# Designing a nanobody against a CPCC domain protein

The target is a cysteine-rich CPCC domain-containing protein from Bacillota.

Target sequence: MKKYQCPCCGYFTYNVPANEDCGYICPVCFWENDPFIASDNESSDSNHGITLKEAKLNFSTFGACEKEMVCYVRLPRDDEKEIS

Starting nanobody, numbered sequentially rather than by an antibody scheme: EVQLVESGGGVVQPGGSLRLSCAASGFTLGDYNTYWYRQAAGIERELIAAIRTSGSTFYVDSVKGRFTISRDNSENTMYLQMNSLRAEDTGLYYCARQNEIIIRGRLIRLNEFSWGQGTLVTVSS

Structure prediction before any mutation:
Amino acid sequence: MKKYQCPCCGYFTYNVPANEDCGYICPVCFWENDPFIASDNESSDSNHGITLKEAKLNFSTFGACEKEMVCYVRLPRDDEKEIS
Amino acid sequence: EVQLVESGGGVVQPGGSLRLSCAASGFTLGDYNTYWYRQAAGIERELIAAIRTSGSTFYVDSVKGRFTISRDNSENTMYLQMNSLRAEDTGLYYCARQNEIIIRGRLIRLNEFSWGQGTLVTVSS
């Protein structure tokens, strides 16, 4: 099954492209897919008003898109990592 | 008890129309993001349409312009109007609610859904 990258963490956790989904939650970073935001700087209602830019920084800092999600995420599987 | 009950499925000819209903009980439908999914034989369930608490709607490309999702909060019911039906629209149609938890007053949505039983739509000549 082809996998697609999560816009937040970049791991291949999506079953469909991000622009073809609404509401999927990435199991690695817990970003809820929001097809309505137009840029990384736009506030996402699906994600409590944070931007994708903030979520990416949060993931790199503590491993989830928001602190409250840290207990719910998991590490990426080998098949979710980028393969050259 | 959270319940979702789909109705309105049936057999129609290509080009026909159907209106599906999803009656919700045990929760207020407008407080949750809710969805229509369909499942054709031998395929996993696929997202068709969504309506968010804000009222914003989303459609997958294959149904844009043909299907309309809507919600009547006074009846606690969600609908899917399906026009210009094609043979490939045949399948079981499920309505779904995205489950949530509250931690210290913060609403957190889960990758877990409450599902109805499905209503069968058959498009055949």

Every structure and binding outcome here comes from a computed prediction of the interface, not from measurement.

## N33T

Does threonine at binder position 33, in CDR1, change anything?

Prediction: N33T is tolerated, and the starting design remains the current lead. Asn33 only grazes target Glu32 and threonine finds no lasting partner, so little seems at stake.

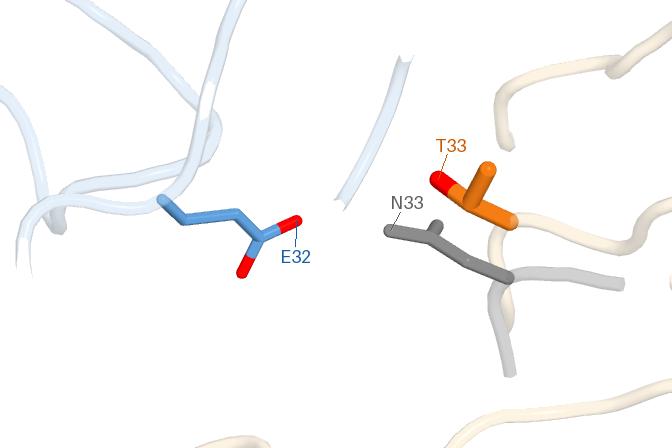
N33T beside target Glu32, with the old side chain gray, the new one orange and target residues blue. Dashes in these pictures mark polar contacts in a single prediction; the text follows the consensus of the predictions, so the two can differ.

## Q98R

What happens when CDR3's Gln98 becomes arginine?

Prediction: Q98R is expected to enhance affinity and joins the current lead. Arginine keeps the hydrogen bond to target Gly23's backbone and adds packing against target Ile25, probably through its longer reach.

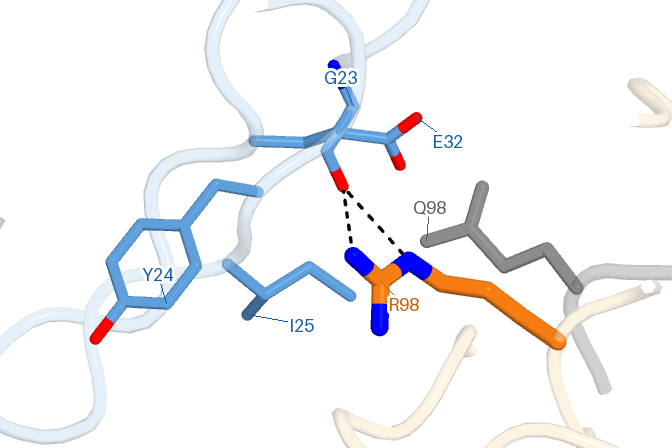
Q98R with target Gly23, Tyr24, Ile25 and Glu32.

## I101F

How does an aromatic ring fare at CDR3 position 101?

Prediction: The modelled interaction gets weaker. Both side chains rest against target Tyr72, while binder Ile108 loses target Phe30. The bulkier ring may disturb the loop.

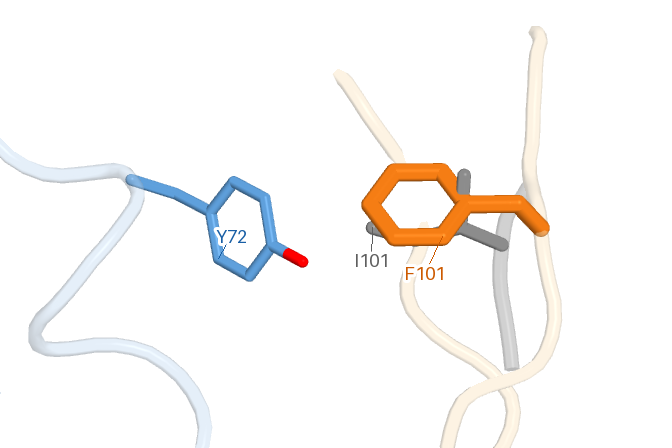
I101F beside target Tyr72.

## T57F

And a ring in place of CDR2's Thr57?

Prediction: Expected affinity is about unchanged, so the current lead stays. Either residue merely brushes target Phe36, suggesting a peripheral position.

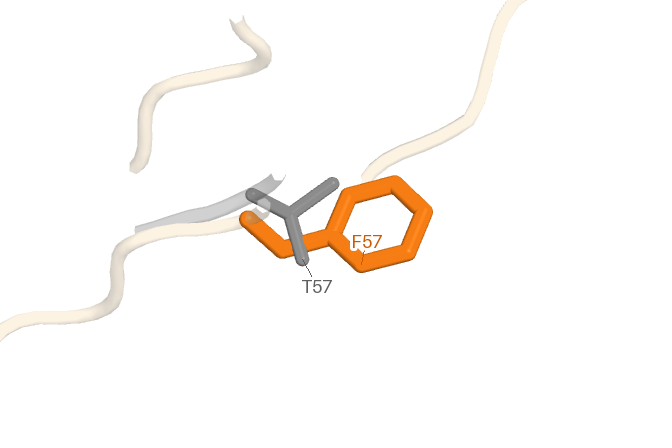
T57F, with no target residue near enough to draw.

## F58H, I108Y and R109L

What follows from changing CDR2's Phe58 and two CDR3 residues together?

Prediction: This mutant is expected to reduce affinity. His58 hydrogen-bonds to target Glu20 but gives up target Pro35 and Phe36. Tyr108 trades target Phe30 for His48 and Glu68, and Leu109 loses the salt bridge to target Glu32. No mutation can be blamed alone.

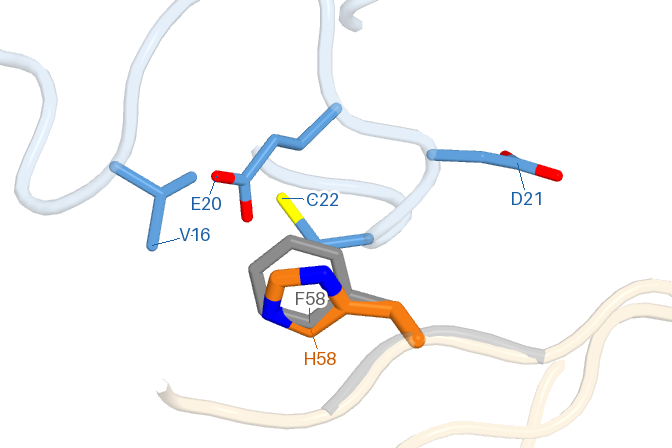
F58H near target Glu20, Asp21 and Cys22, with the old binder overlaid on the new pose.

## I108D

Can aspartate replace CDR3's Ile108?

Prediction: I108D is predicted to be severely damaging. Isoleucine lies against target Phe30 and Met69, whereas aspartate holds no stable contact and the binder shifts. That hydrophobic patch probably cannot repay the cost of stripping water from a charge.

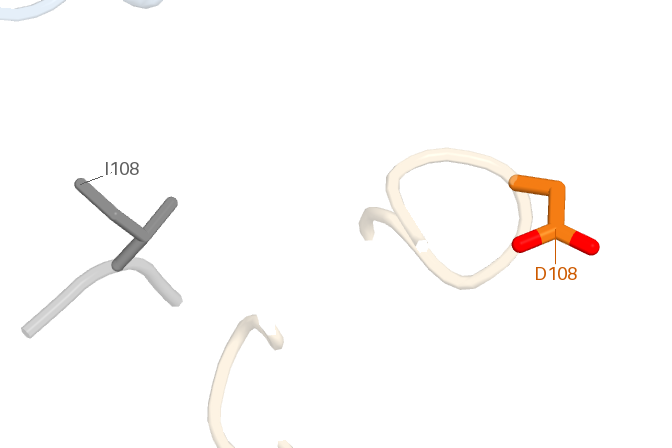
I108D, with the old binder overlaid on the new pose and no target residue near enough to draw.

## R52E and R98Q

What if CDR2's Arg52 becomes glutamate while position 98 reverts to glutamine?

Prediction: The modelled interaction gets far weaker, with no reliable placement of the binder. Arg52 formed salt bridges with target Asp34 and Asp45, which would likely repel glutamate. The reversion also undoes an earlier gain.

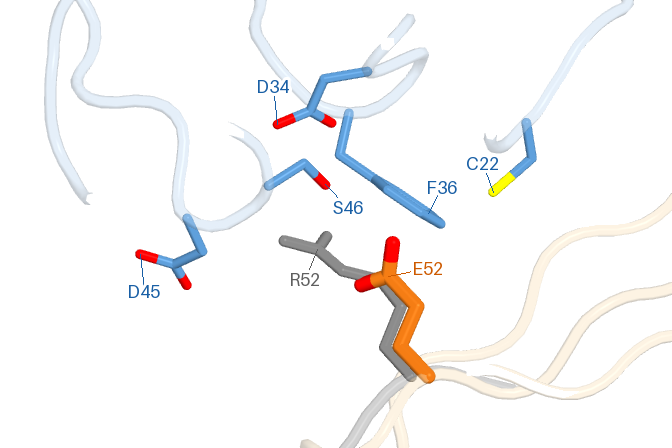
R52E with target Asp34, Phe36, Asp45 and Ser46.

## R52D and N111G

How about aspartate at binder position 52, with glycine at CDR3 position 111?

Prediction: The pair is expected to reduce affinity sharply. Asp52 loses the salt bridges to target Asp34 and Asp45, while Gly111 lacks asparagine's packing and hydrogen bond with target Ile25. Either loss could matter.

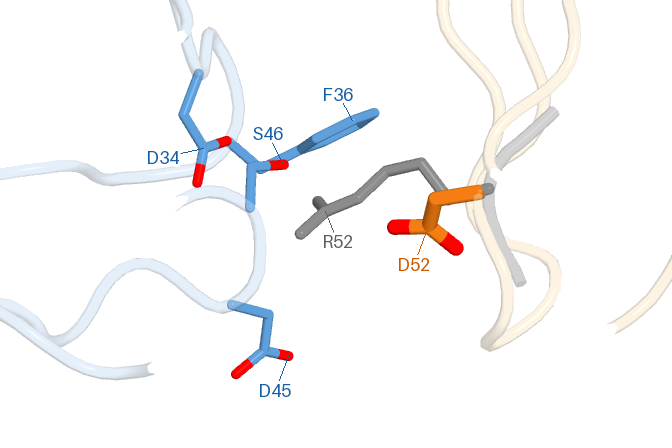
R52D with target Asp34, Phe36, Asp45 and Ser46.

## Y35H

Does it matter if CDR1's Tyr35 becomes histidine?

Prediction: Y35H is predicted to be highly damaging. Tyrosine only skims target Cys22, Gly23 and Glu32, and histidine still skims Cys22 and Gly23. The contacts do not explain so large an effect.

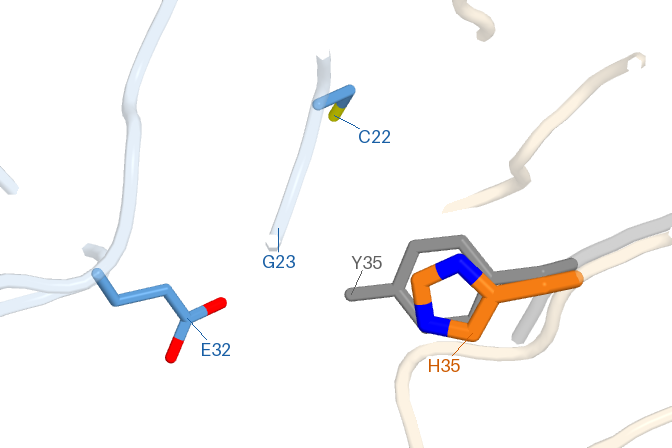
Y35H near target Cys22, Gly23 and Glu32.

## N33K and R106Q

What if CDR1 gains a positive charge and CDR3 gives one up?

Prediction: The modelled interaction becomes much weaker. Lys33 gains a salt bridge to target Glu32 and a hydrogen bond to target Ser46. Gln106, however, loses arginine's salt bridges to target Glu66 and Glu68 and its packing against target His48, which may outweigh those gains.

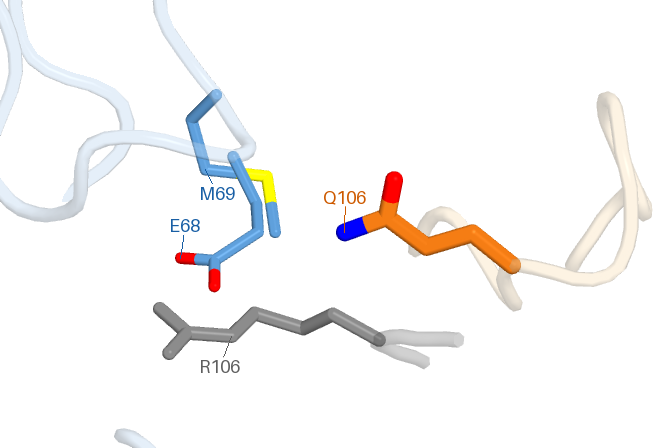
R106Q near target Glu68 and Met69, with the old binder overlaid on the new pose.

## S56I, R98L and R104E

How does isoleucine in CDR2 combine with replacing two CDR3 arginines?

Prediction: This mutant is expected to reduce affinity greatly and has no convincing bound arrangement. Previously, binder Ser56 met target Phe36, binder Arg98 bonded to target Gly23, and binder Arg104 grazed target Glu68. Shedding positive charge near this acidic surface plausibly contributes.

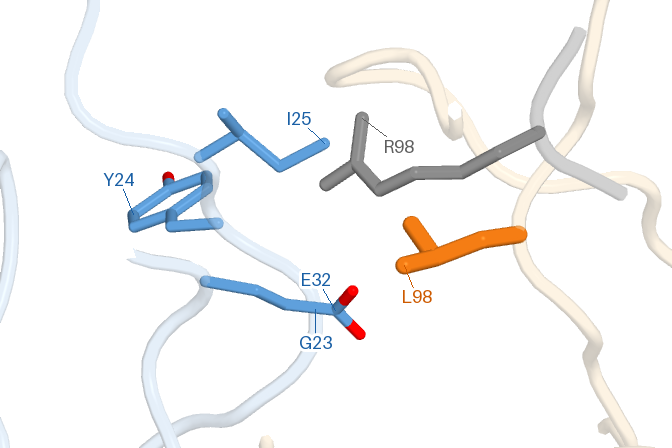
R98L with target Gly23, Tyr24, Ile25 and Glu32.

## T57R, F58S and I103E

What do arginine and serine in CDR2 do alongside glutamate in CDR3?

Prediction: Together they are predicted to be very damaging, leaving the binder's placement uncertain. Serine probably cannot cover Phe58's footprint, target Glu20 to Cys22 plus Pro35 and Phe36. Binder Ile103 lay against target Tyr72 and Glu68, where another acid may be repelled.

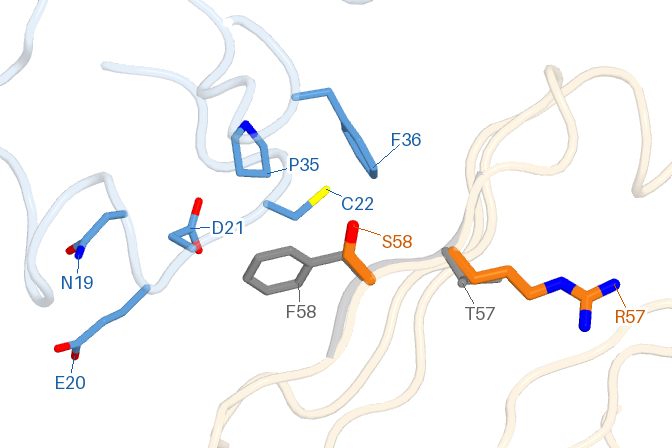
F58S and T57R overlaid on the earlier pose, near target Glu20, Asp21, Cys22, Pro35 and Phe36.

## S56T and F58A

Within CDR2, what if position 56 grows and position 58 shrinks?

Prediction: The modelled interaction gets weaker. The binder shifts, Thr56 hydrogen-bonds to target Asp45, and Ala58 retains only target Phe36. Losing the ring's broad packing is a plausible cause.

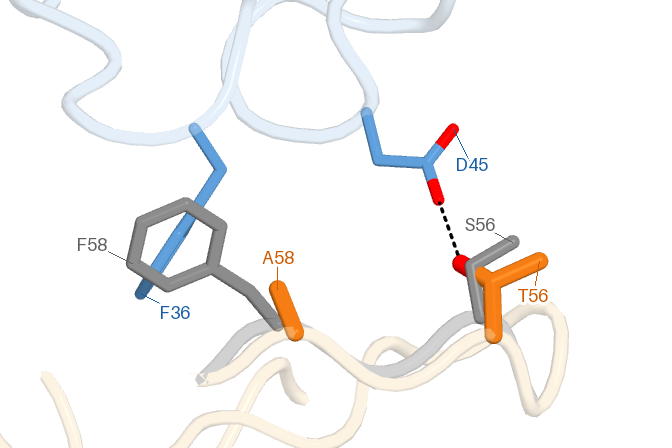
F58A and S56T near target Phe36 and Asp45, with the old binder overlaid on the new pose.

## R109V

Can valine stand in for CDR3's Arg109?

Prediction: R109V is expected to reduce affinity steeply. Valine touches target Ile25 but forfeits the salt bridge to target Glu32 and the hydrogen bond to target Ser46's backbone. This site appears to need a long, positive side chain.

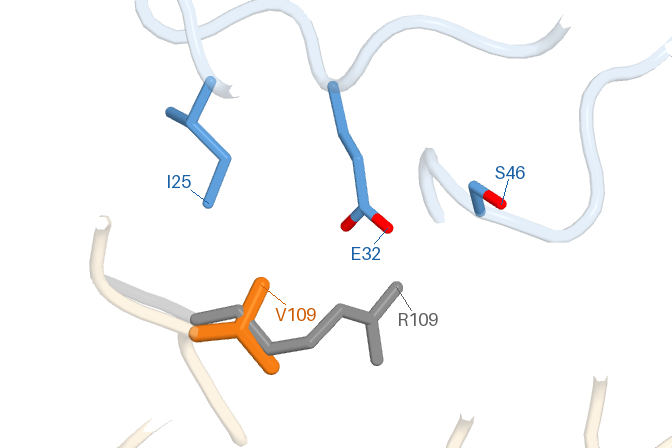
R109V with target Ile25, Glu32 and Ser46.

## F58M

What does methionine alone do at binder position 58?

Prediction: F58M is predicted to be strongly damaging, and no dependable binding geometry emerges. A flexible hydrophobic chain apparently cannot replace the flat ring lying between the target's Cys22 and Phe36 loops.

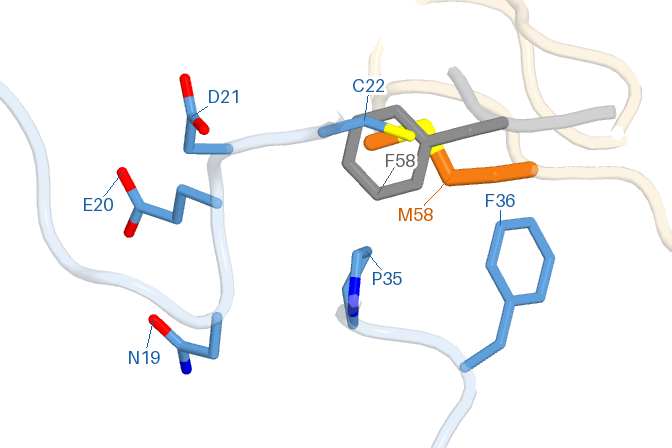
F58M with target Glu20, Asp21, Cys22, Pro35 and Phe36.

## I103V and N111M

In CDR3, what comes of trimming Ile103 and making position 111 hydrophobic?

Prediction: The modelled interaction gets stronger, and both mutations enter the current lead. Met111 gives up the hydrogen bond to target Ile25's backbone but spreads across target Ile25, Pro27 and Phe30. Val103 loses most of its contact, so the added nonpolar packing is the likelier cause, though neither mutation is tested alone.

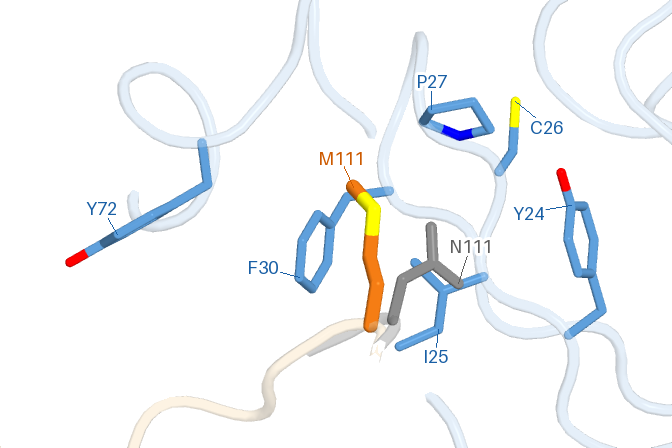
N111M with target Ile25, Pro27, Phe30 and Tyr72.

## R52K, L107I and M111P

What about lysine in CDR2, with isoleucine and proline in CDR3?

Prediction: The combination is predicted to be advantageous, and all three are kept. Lys52 preserves the salt bridges to target Asp34 and Asp45, and Pro111 covers the same target residues as methionine. Ile107 gains a backbone hydrogen bond to target His48, while binder Ile101 and Val103 settle against target Tyr72. Proline may stiffen the loop, but the credit cannot be divided.

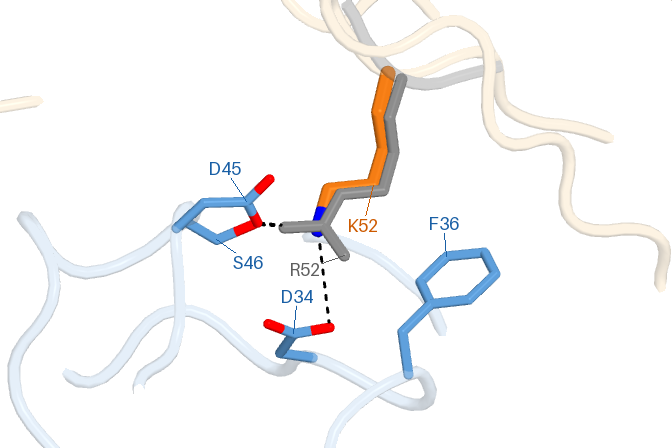
R52K with target Asp34, Phe36, Asp45 and Ser46.

## What this target wants

The best design carries R52K, Q98R, I103V, L107I and N111P, and its modelled interaction is far stronger than the starting nanobody's.

Final sequence: EVQLVESGGGVVQPGGSLRLSCAASGFTLGDYNTYWYRQAAGIERELIAAIKTSGSTFYVDSVKGRFTISRDNSENTMYLQMNSLRAEDTGLYYCARRNEIIVRGRIIRLPEFSWGQGTLVTVSS

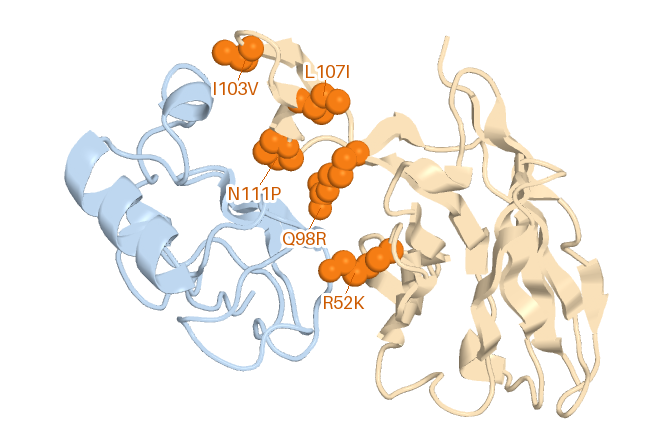
The final complex, target pale blue and binder pale orange, with side chains that differ from the start as orange spheres.

The predictions favor positive binder side chains facing the target's acids: lysine or arginine at 52 for Asp34 and Asp45, arginine at 106 for Glu66 and Glu68, and arginine at 109 for Glu32. Arginine is also preferred at 98, beside target Gly23 and Ile25.

Between these charges, they favor nonpolar packing: binder Phe58 across target Cys22, Pro35 and Phe36, binder Ile108 against target Phe30 and Met69, and proline or methionine at 111 over target Ile25, Pro27 and Phe30. They also favor keeping binder Tyr35 and aliphatic residues at 101 and 103.

The changes they discourage are acids at binder positions 52 and 108, replacing Phe58, enlarging Ile101 to phenylalanine and removing the interface's positive charges, although some of that evidence comes from combined mutations.